Nanobody variants against N-acetyltransferase GCN5

Target, N-acetyltransferase GCN5 from Micromonosporaceae: MIHVRPATAADVPVIVDLLEDIERYYGNNAVLPDRASREQQAIALLFRPSPAAHVLLAVTDGHTAGLASYSLLWPAEGVTASLYLKELYIRDGYRRHGIGTRLLKHICAIAADNGYSRVEWTTDKNNPTADTFYAQLGAATNPDKTLYRVDGNTLTRLAQH

Starting nanobody, numbered sequentially rather than by an antibody scheme: QVKLQQSGGGLVQPGGSLRLSCAASESWHGENLYGWYRQAPGNQRELVATIVTQYDFKYADSVKGRFTISRDNAKNTVYLQMNNLEPGDTAVYYCNLMQHINNQGVWVYWGQGTQVTVSS

Folding the sequences together gives this model.
């Protein structure tokens, strides 16, 4: 039986494990800080009075099978918020149990219960299998927006006082 | 590698009924997303019905009240019961099953297609 619950600080080790699984899934080769530093950063960002994001865990038979990470974006329609789903991931070995749909429905329920006007996420362009899945669930796209990023040396330069 | 084997279909008169079946080669549990699509010649493939659970399903407006989607988890099979068929229902019908991995990672498995012809 699948149970979805908010993560707590005690879950930080499994959250970090799942983040490592996500990096491997995408084939990322970036050098990561040591494990203890990554766990400390997760605690500082997720389990402070104003957390950077909220994490849901999907648990089955005592095992963590997946996660969803979301944040609120303000403002949204009617001076409400948009719930932004940053990451959703199902572990290898758990992908025949409908956990992804279960997590997405849980996120939508949180948004509806709190009066948020929408749930949003992104995919890479040219992703027809994901497009088919989300369209079949009833999700729509917004092709009119460009995502801008400032990072690295540019971020450092622009942050100067 | 999941295979979806379709059966059913054929030629019927207007007002007739057909039941389409779509059997998965492996066991699938929980809230996996199944769907039925159809494609008439010269048209794009369109969604006809979708099901997550026996309580969570949706139909295209053109088939609402006439078509019923269902699933039998013990047989790993999804069905489309089509009643009061009309000539406009003539198409190749395709089932699919989707496996969600992450925000971007979805595997979609399609059946081979089944012809439904409603004679005028």
């Amino acid at each position: 039986m699948i149970h979805v619950r908010p993560a707590t600080a005690a879950d930080v080790p499994v959250i970090v494990d799942l983040l490592e699984d996500i990096e491997r899934y995408y084939g990322n080769n970036a050098v990561l800080p040591d494990r203890a530093s990554r766990e400390q950063q997760a605690i500082a960002l997720l389990f402070r009075p104003s957390p950077a994001a909220h994490v849901l865990l999907a648990v089955t038979d005592g095992h963590t099978a997946g996660l969803a990470s979301y944040s609120l974006l303000w403002p949204a329609e009617g001076v409400t918020a948009s719930l932004y789903l940053k990451e959703l991931y199902i572990r290898d070995g758990y992908r025949r149990h409908g956990i992804g749909t279960r997590l997405l429905k849980h996120i939508c329920a949180i948004a509806a219960d709190n009066g948020y006007s929408r749930v949003e996420w992104t995919t890479d362009k040219n992703n027809p299998t994901a497009d088919t899945f989300y369209a079949q669930l009833g999700a729509a796209t917004n092709p009119d927006k460009t995502l801008y990023r400032v990072d690295g040396n540019t971020l450092t330069r622009l942050a100067q006082h | 590698q999941v295979k979806l084997q379709q059966s059913g279909g054929g030629l019927v008169q207007p007002g007739g009924s057909l039941r389409l079946s779509c059997a998965a080669s492996e066991s699938w549990h929980g809230e996996n997303l199944y769907g039925w699509y159809r494609q008439a010649p010269g048209n794009q493939r369109e969604l006809v019905a979708t099901i997550v659970t026996q309580y969570d399903f949706k139909y295209a407006d053109s088939v609402k009240g006439r078509f019923t989607i269902s699933r039998d988890n013990a047989k790993n099979t999804v069905y489309l019961q089509m009643n009061n068929l009309e000539p406009g229902d003539t198409a190749v019908y395709y089932c699919n099953l989707m496996q969600h991995i992450n925000n971007q990672g979805v595997w979609v498995y399609w059946g081979q297609g089944t012809q439904v012809t409603v004679s005028s």

All structures and effects described here are computed predictions, and none has been checked at the bench.

1. D56S/Q104R altered the starting design, the first incumbent. Asp56 had formed a salt bridge with target Lys105, while Gln104 had contacted target Thr123, Asp124 and Asn127. The predicted effect on affinity was severely detrimental. No reliable binding pose emerged, so neither mutation could be singled out.

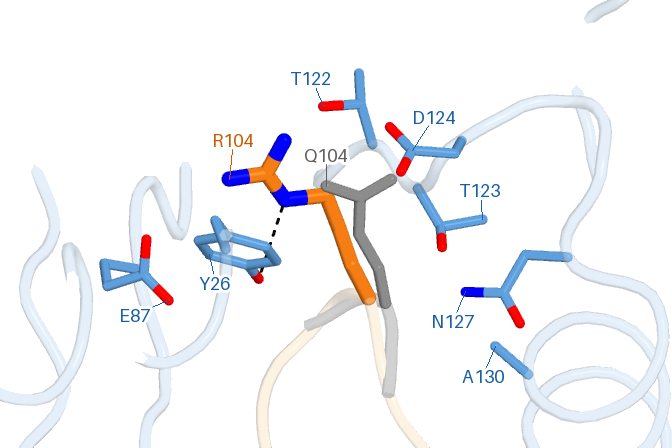
Q104R near target Thr123, Asp124 and Asn127, with the old side chain gray, the new one orange and target residues blue. The close-ups each come from a single predicted structure, whose polar contacts are dashed; the text goes by what most predictions agree on, which may be fewer bonds.

2. V52I enlarged a CDR2 valine that had only grazed target Thr101 and Lys105. In this binder, it boosted predicted binding and was kept. Ile52 settled against Thr101, its extra carbon probably closing a small gap, and binder Glu31 gained a salt bridge to Lys105.

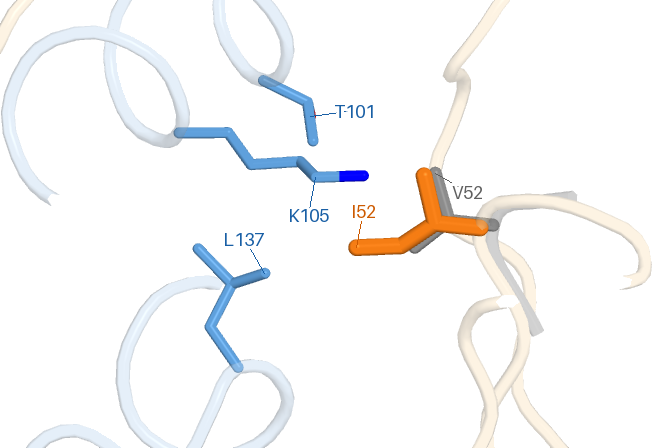
V52I with target Thr101, Lys105 and Leu137.

3. T50M/N102Q replaced Thr50, hydrogen-bonded to target Gln136, and CDR3 Asn102, which lay against target Tyr25 and Tyr89 and hydrogen-bonded to Tyr26. Relative to the incumbent, this variant was predicted to be a far poorer binder. The complex could not be modelled reliably; either longer side chain might have disturbed a close polar fit.

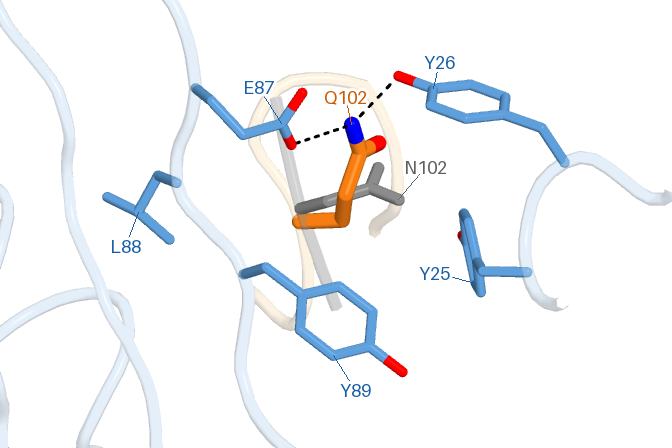
N102Q beside target Tyr25, Tyr26 and Tyr89.

4. H29F/I52Q changed CDR1 His29, whose backbone bonded to that of target Arg96, and Ile52, which rested on target Thr101. With these mutations, the nanobody was predicted to bind much less tightly. No convincing pose remained. Losing the nonpolar contact at 52 may have contributed, but the phenylalanine could not be excluded.

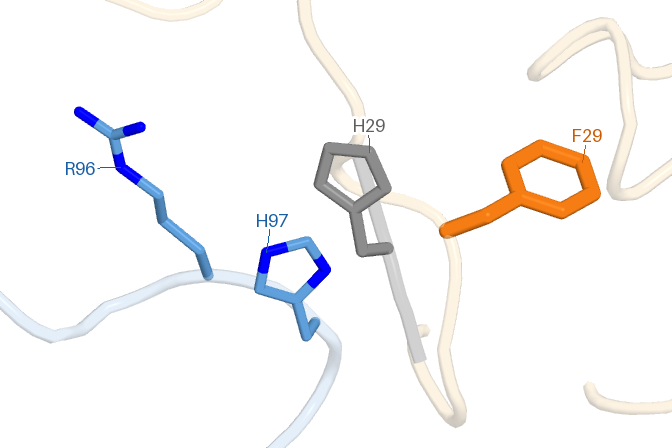
H29F near target Arg96 and His97.

5. G30Y put a ring on a CDR1 glycine that had just brushed target His97. Per the model, binding fell steeply. There was no dependable pose to inspect, though the loop may have needed glycine's small size or backbone freedom.

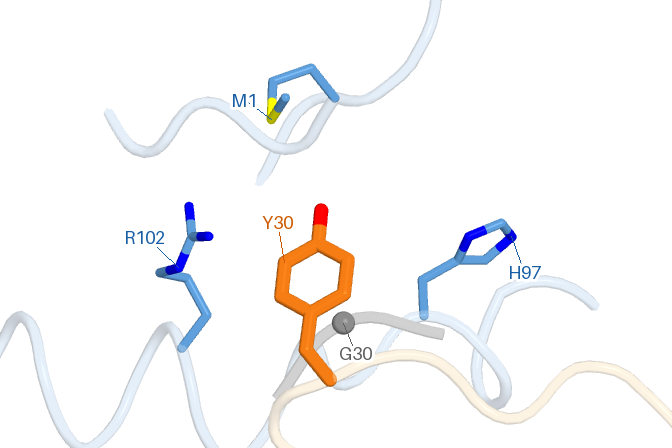
G30Y with target Met1, His97 and Arg102.

6. N103L removed a CDR3 amide that hydrogen-bonded to the target backbone at Leu85, Lys86 and Leu88. In terms of predicted binding, the variant was superior and became the incumbent. Leu103 preserved the main-chain bonds to target Leu88 and Tyr134, stayed against Glu87 and Leu88, and added packing with Leu85 and Trp121. Burying hydrocarbon there was apparently worth more than the amide's bonds, which came at the cost of shedding water.

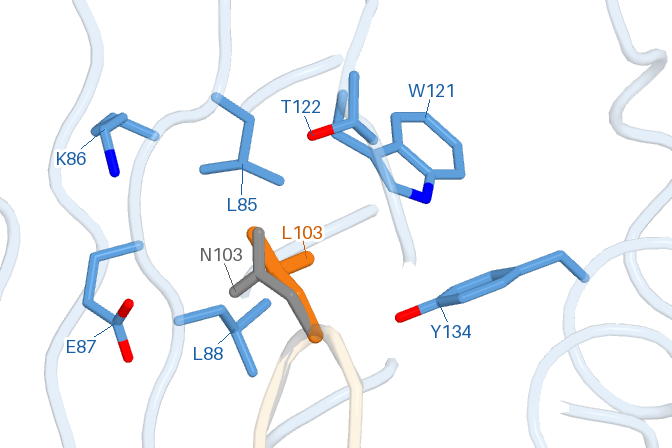
N103L among target Leu85, Glu87, Leu88 and Trp121.

7. V108Q replaced a CDR3 valine lying against target Thr129. The expected effect on affinity was detrimental. Gln108 still touched Thr129, but CDR1 lost contacts with target Gly98, Arg102 and Leu137. The compact valine may have helped seat the binder, although the local contacts did not explain those distant losses.

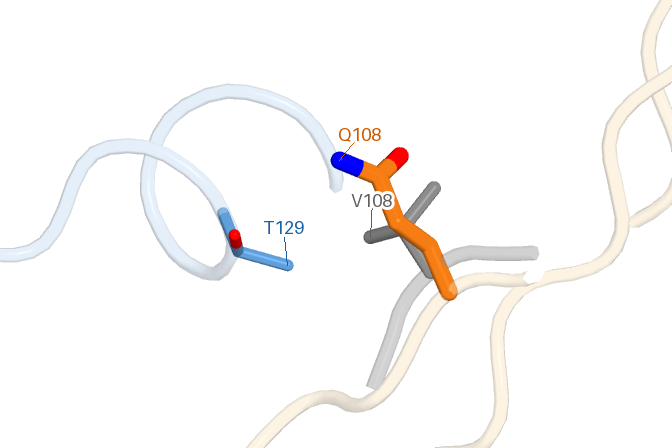
V108Q next to target Thr129.

8. T53L/I101V changed CDR2 Thr53, which had no lasting target contact, and CDR3 Ile101, which touched target Tyr25 and Arg95 and paired backbones with Ile90. The combination reduced modelled binding. Val101 retained those partners. Leu53 reached target Thr101, Arg102 and Lys105, while binder Glu31 lost its hold on Thr101 and Lys105. The leucine may have displaced Glu31, though the smaller valine could also have mattered.

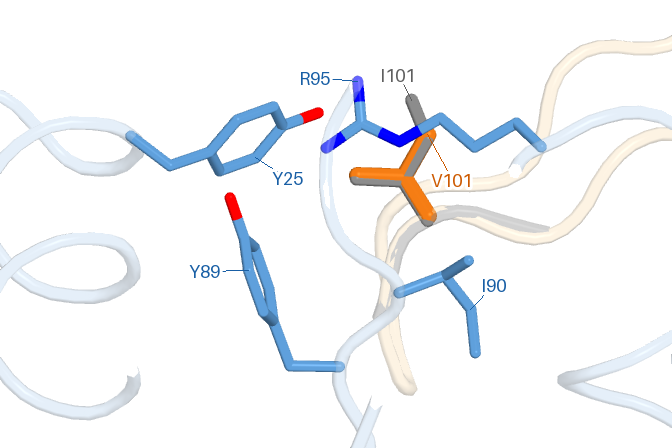
I101V with target Tyr25, Ile90 and Arg95.

9. V106N made a polar residue of a CDR3 valine nestled against target Thr129, Ala130 and Phe133. Relative to the incumbent, the result was a poorer binder in the model. Asn106 hydrogen-bonded to the Thr129 backbone but packed only against Phe133, suggesting that valine's compact, nonpolar shape suited this helix face better.

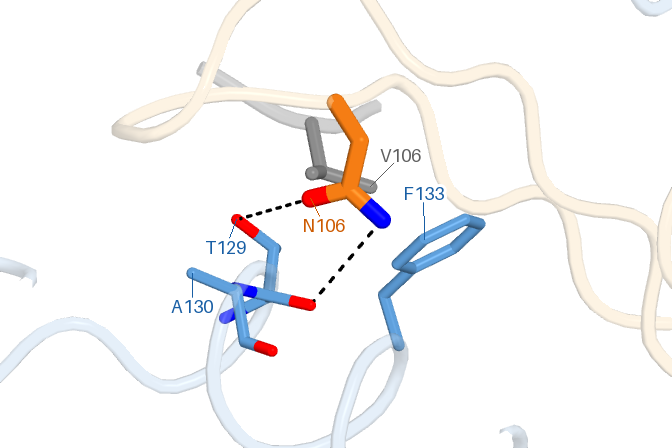
V106N against target Thr129, Ala130 and Phe133.

10. Q99D/H100W altered adjacent CDR3 residues. Gln99 had leaned on target Arg95, while His100 had contacted target Leu88, Gly100 and Phe133 and hydrogen-bonded to Tyr134. The variant was predicted to bind more tightly and became the incumbent. Asp99 hydrogen-bonded to the target backbone at Arg96, His97 and Gly98, the kind of loop whose amides can cradle a carboxylate. Trp100 packed more widely, adding target Thr101, Leu104 and Leu137, and hydrogen-bonded to Thr101 instead of Tyr134. Both changes looked favorable, but neither was tried alone.

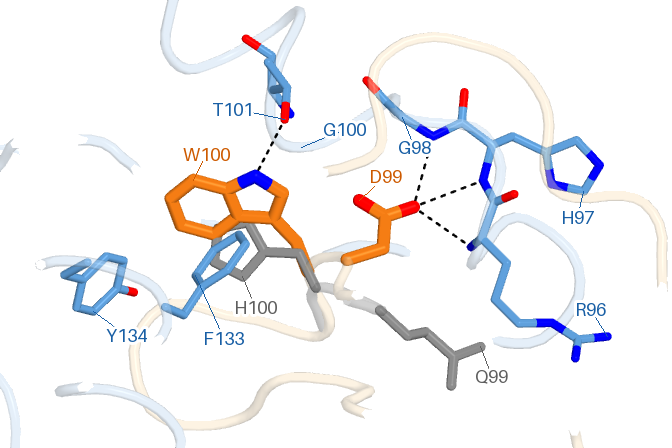
H100W and Q99D with target Arg96, His97, Gly98, Thr101, Phe133 and Tyr134.

11. E31N/N102M replaced Glu31, which contacted target Thr101 and Arg102 and salt-bridged to Lys105, and Asn102, the partner of target Tyr25, Tyr26 and Tyr89. Per the model, binding moved downward. Asn31 held only Thr101, Met102 touched the tyrosines without the Tyr26 hydrogen bond, and binder Asp99 lost part of its grip. Either mutation could have been responsible, since each gave up a polar interaction.

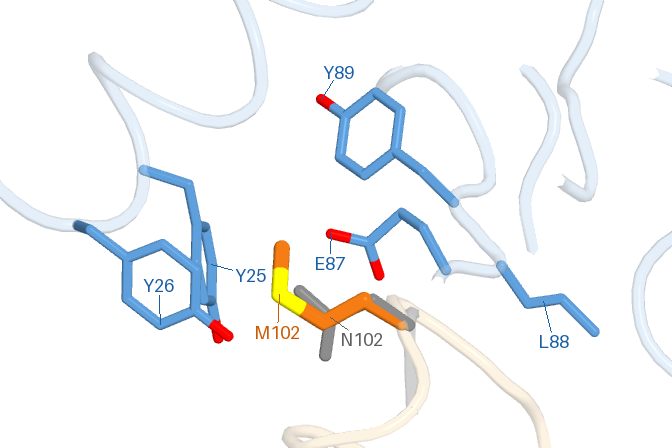
N102M among target Tyr25, Tyr26 and Tyr89.

12. F57T shrank a CDR2 phenylalanine with no steady target contact. In predicted binding, it was inferior to the incumbent. Thr57 also stayed clear of the target, so the interface offered no explanation; the ring may have supported the nanobody's own structure.

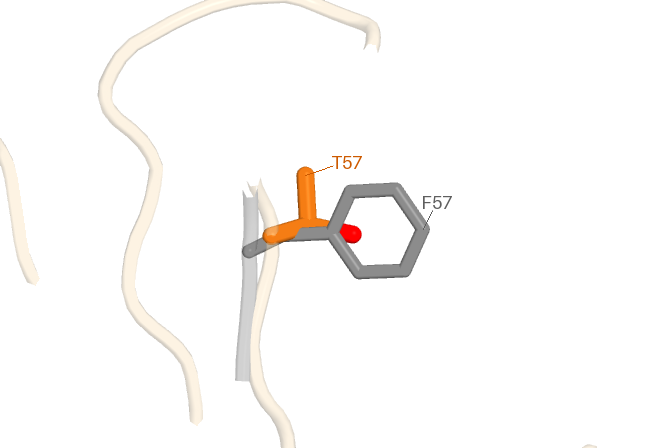
F57T, with no target residue near enough to draw.

13. V106F enlarged the valine, which now touched target Thr129 and Phe133. The computed effect on affinity was detrimental. Phe106 additionally reached target Ala130 and Tyr134, but binder Tyr34, Thr50 and Met98 lost interactions with target Gln136. The ring probably shifted the binder along this helix, indicating that size mattered here as well as hydrophobicity.

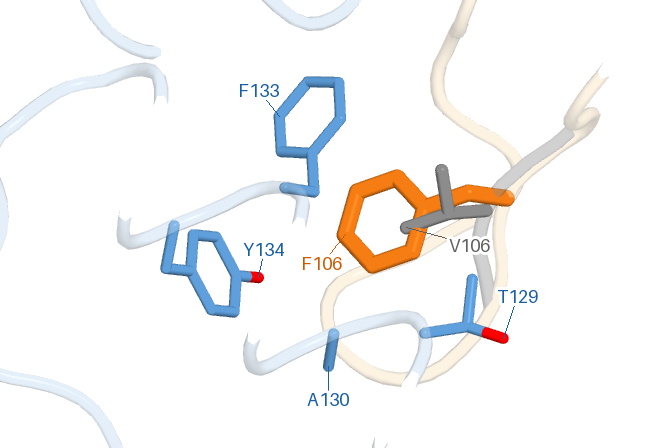
V106F with target Thr129, Ala130, Phe133 and Tyr134.

14. E31D/Q104R shortened the acid that reached target Lys105 and replaced the glutamine bonded to the target backbone at Thr122 and Asp124. In this binder, the pair reduced predicted binding. Asp31 salt-bridged to target Arg102 instead, and Arg104 traded those backbone bonds for a salt bridge with Asp124. The new charge pairs apparently did not repay what was lost, though the two effects could not be separated.

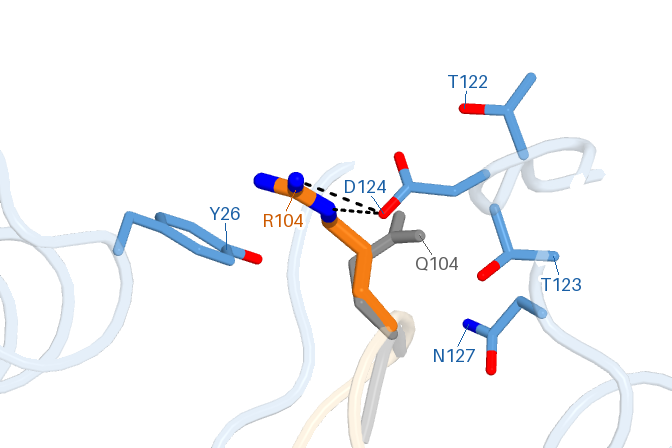
Q104R near target Tyr26, Thr122, Asp124 and Asn127.

15. K58N replaced a CDR2 lysine that had skimmed target Gly138. Relative to the incumbent, it was expected to make a poorer binder. Asn58 made no stable contact, and binder Asp99 lost its bonds to target His97 and Gly98. How so peripheral a mutation did this was unclear.

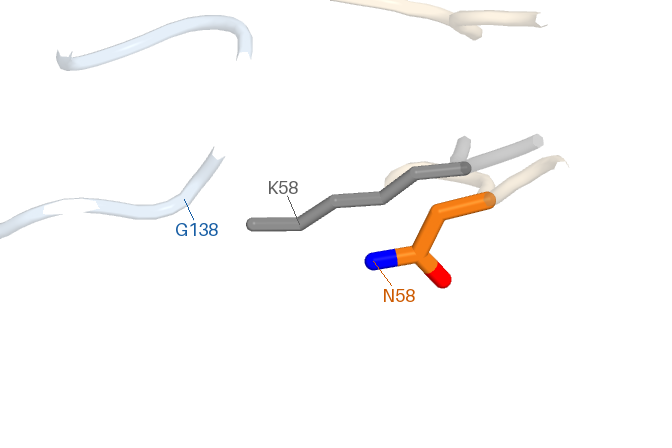
K58N beside target Gly138.

16. G35N/N102D changed CDR1 Gly35, in faint contact with target Gln136, and Asn102 among the target tyrosines. The variant was modelled as binding far less tightly. Asn35 hydrogen-bonded to Gln136, but binder Tyr34, Tyr37 and Thr50 lost interactions with it. Asp102 kept the Tyr26 bond, yet lost Tyr25 and brought negative charge close to target Glu87. Crowding and repulsion were both plausible causes.

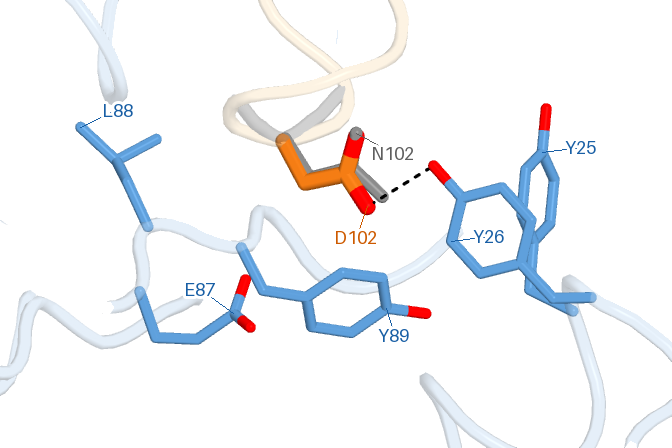
N102D near target Tyr25, Tyr26, Glu87 and Tyr89.

17. F57T/K58N combined the mutations at Phe57, which lay off the interface, and Lys58, at its edge by target Gly138. Per the model, binding declined. Neither new residue engaged the target, and binder Thr50 lost its hydrogen bond to target Gln136, perhaps through a small shift of CDR2.

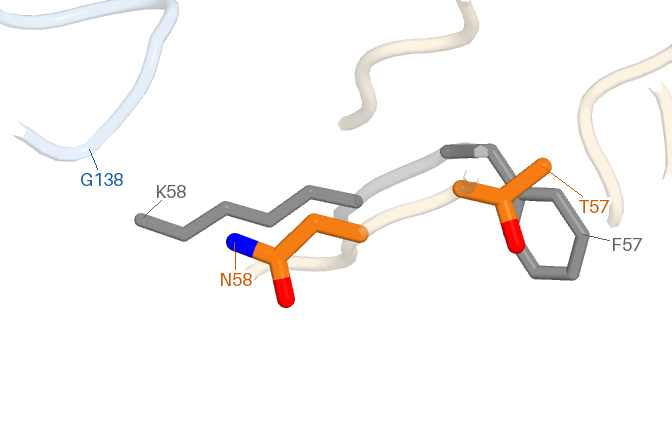
K58N and F57T with target Gly138.

The best design was variant 10, carrying V52I/Q99D/H100W/N103L, and it was predicted to bind far better than the starting nanobody.

Final sequence: QVKLQQSGGGLVQPGGSLRLSCAASESWHGENLYGWYRQAPGNQRELVATIITQYDFKYADSVKGRFTISRDNAKNTVYLQMNNLEPGDTAVYYCNLMDWINLQGVWVYWGQGTQVTVSS

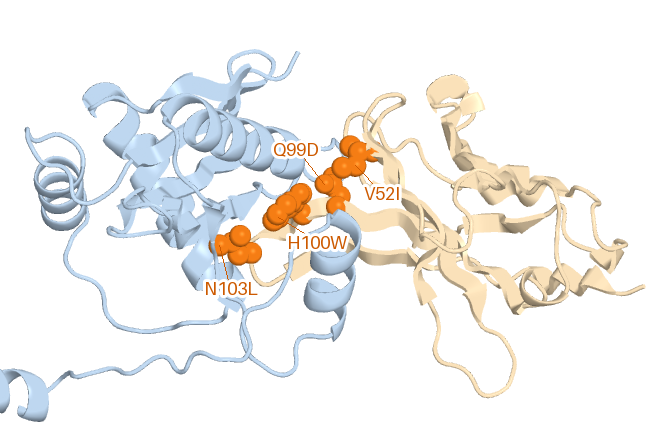
The final complex, with the target pale blue, the binder pale orange and side chains differing from the start as orange spheres.

For this target, the predictions favored a CDR3 that combined backbone pairing, from Ile101 to target Ile90 and Leu103 to target Leu88, with well-fitted hydrophobic side chains. These were leucine at 103 against target Leu85 and Trp121, and tryptophan at 100 among target Leu88, Leu104, Phe133 and Leu137, the latter introduced together with aspartate at 99 on the target's Arg96–Gly98 loop. Compact valines suited 106 and 108, and isoleucine suited 52.

The favored design also retained its polar anchors: Glu31 and Asp56 at target Lys105, Glu26 at target Arg96, neutral amides at 102 and 104, and Tyr34, Tyr37, Thr50 and Asn96 around target Gln136. The predictions argued against bulk at 30 or 106, polar replacements at 106 or 108, and changing Phe57 or Lys58, and less certainly against crowding Gln136 or placing an acid near target Glu87. Added contacts tended not to pay when they came at the expense of those anchors.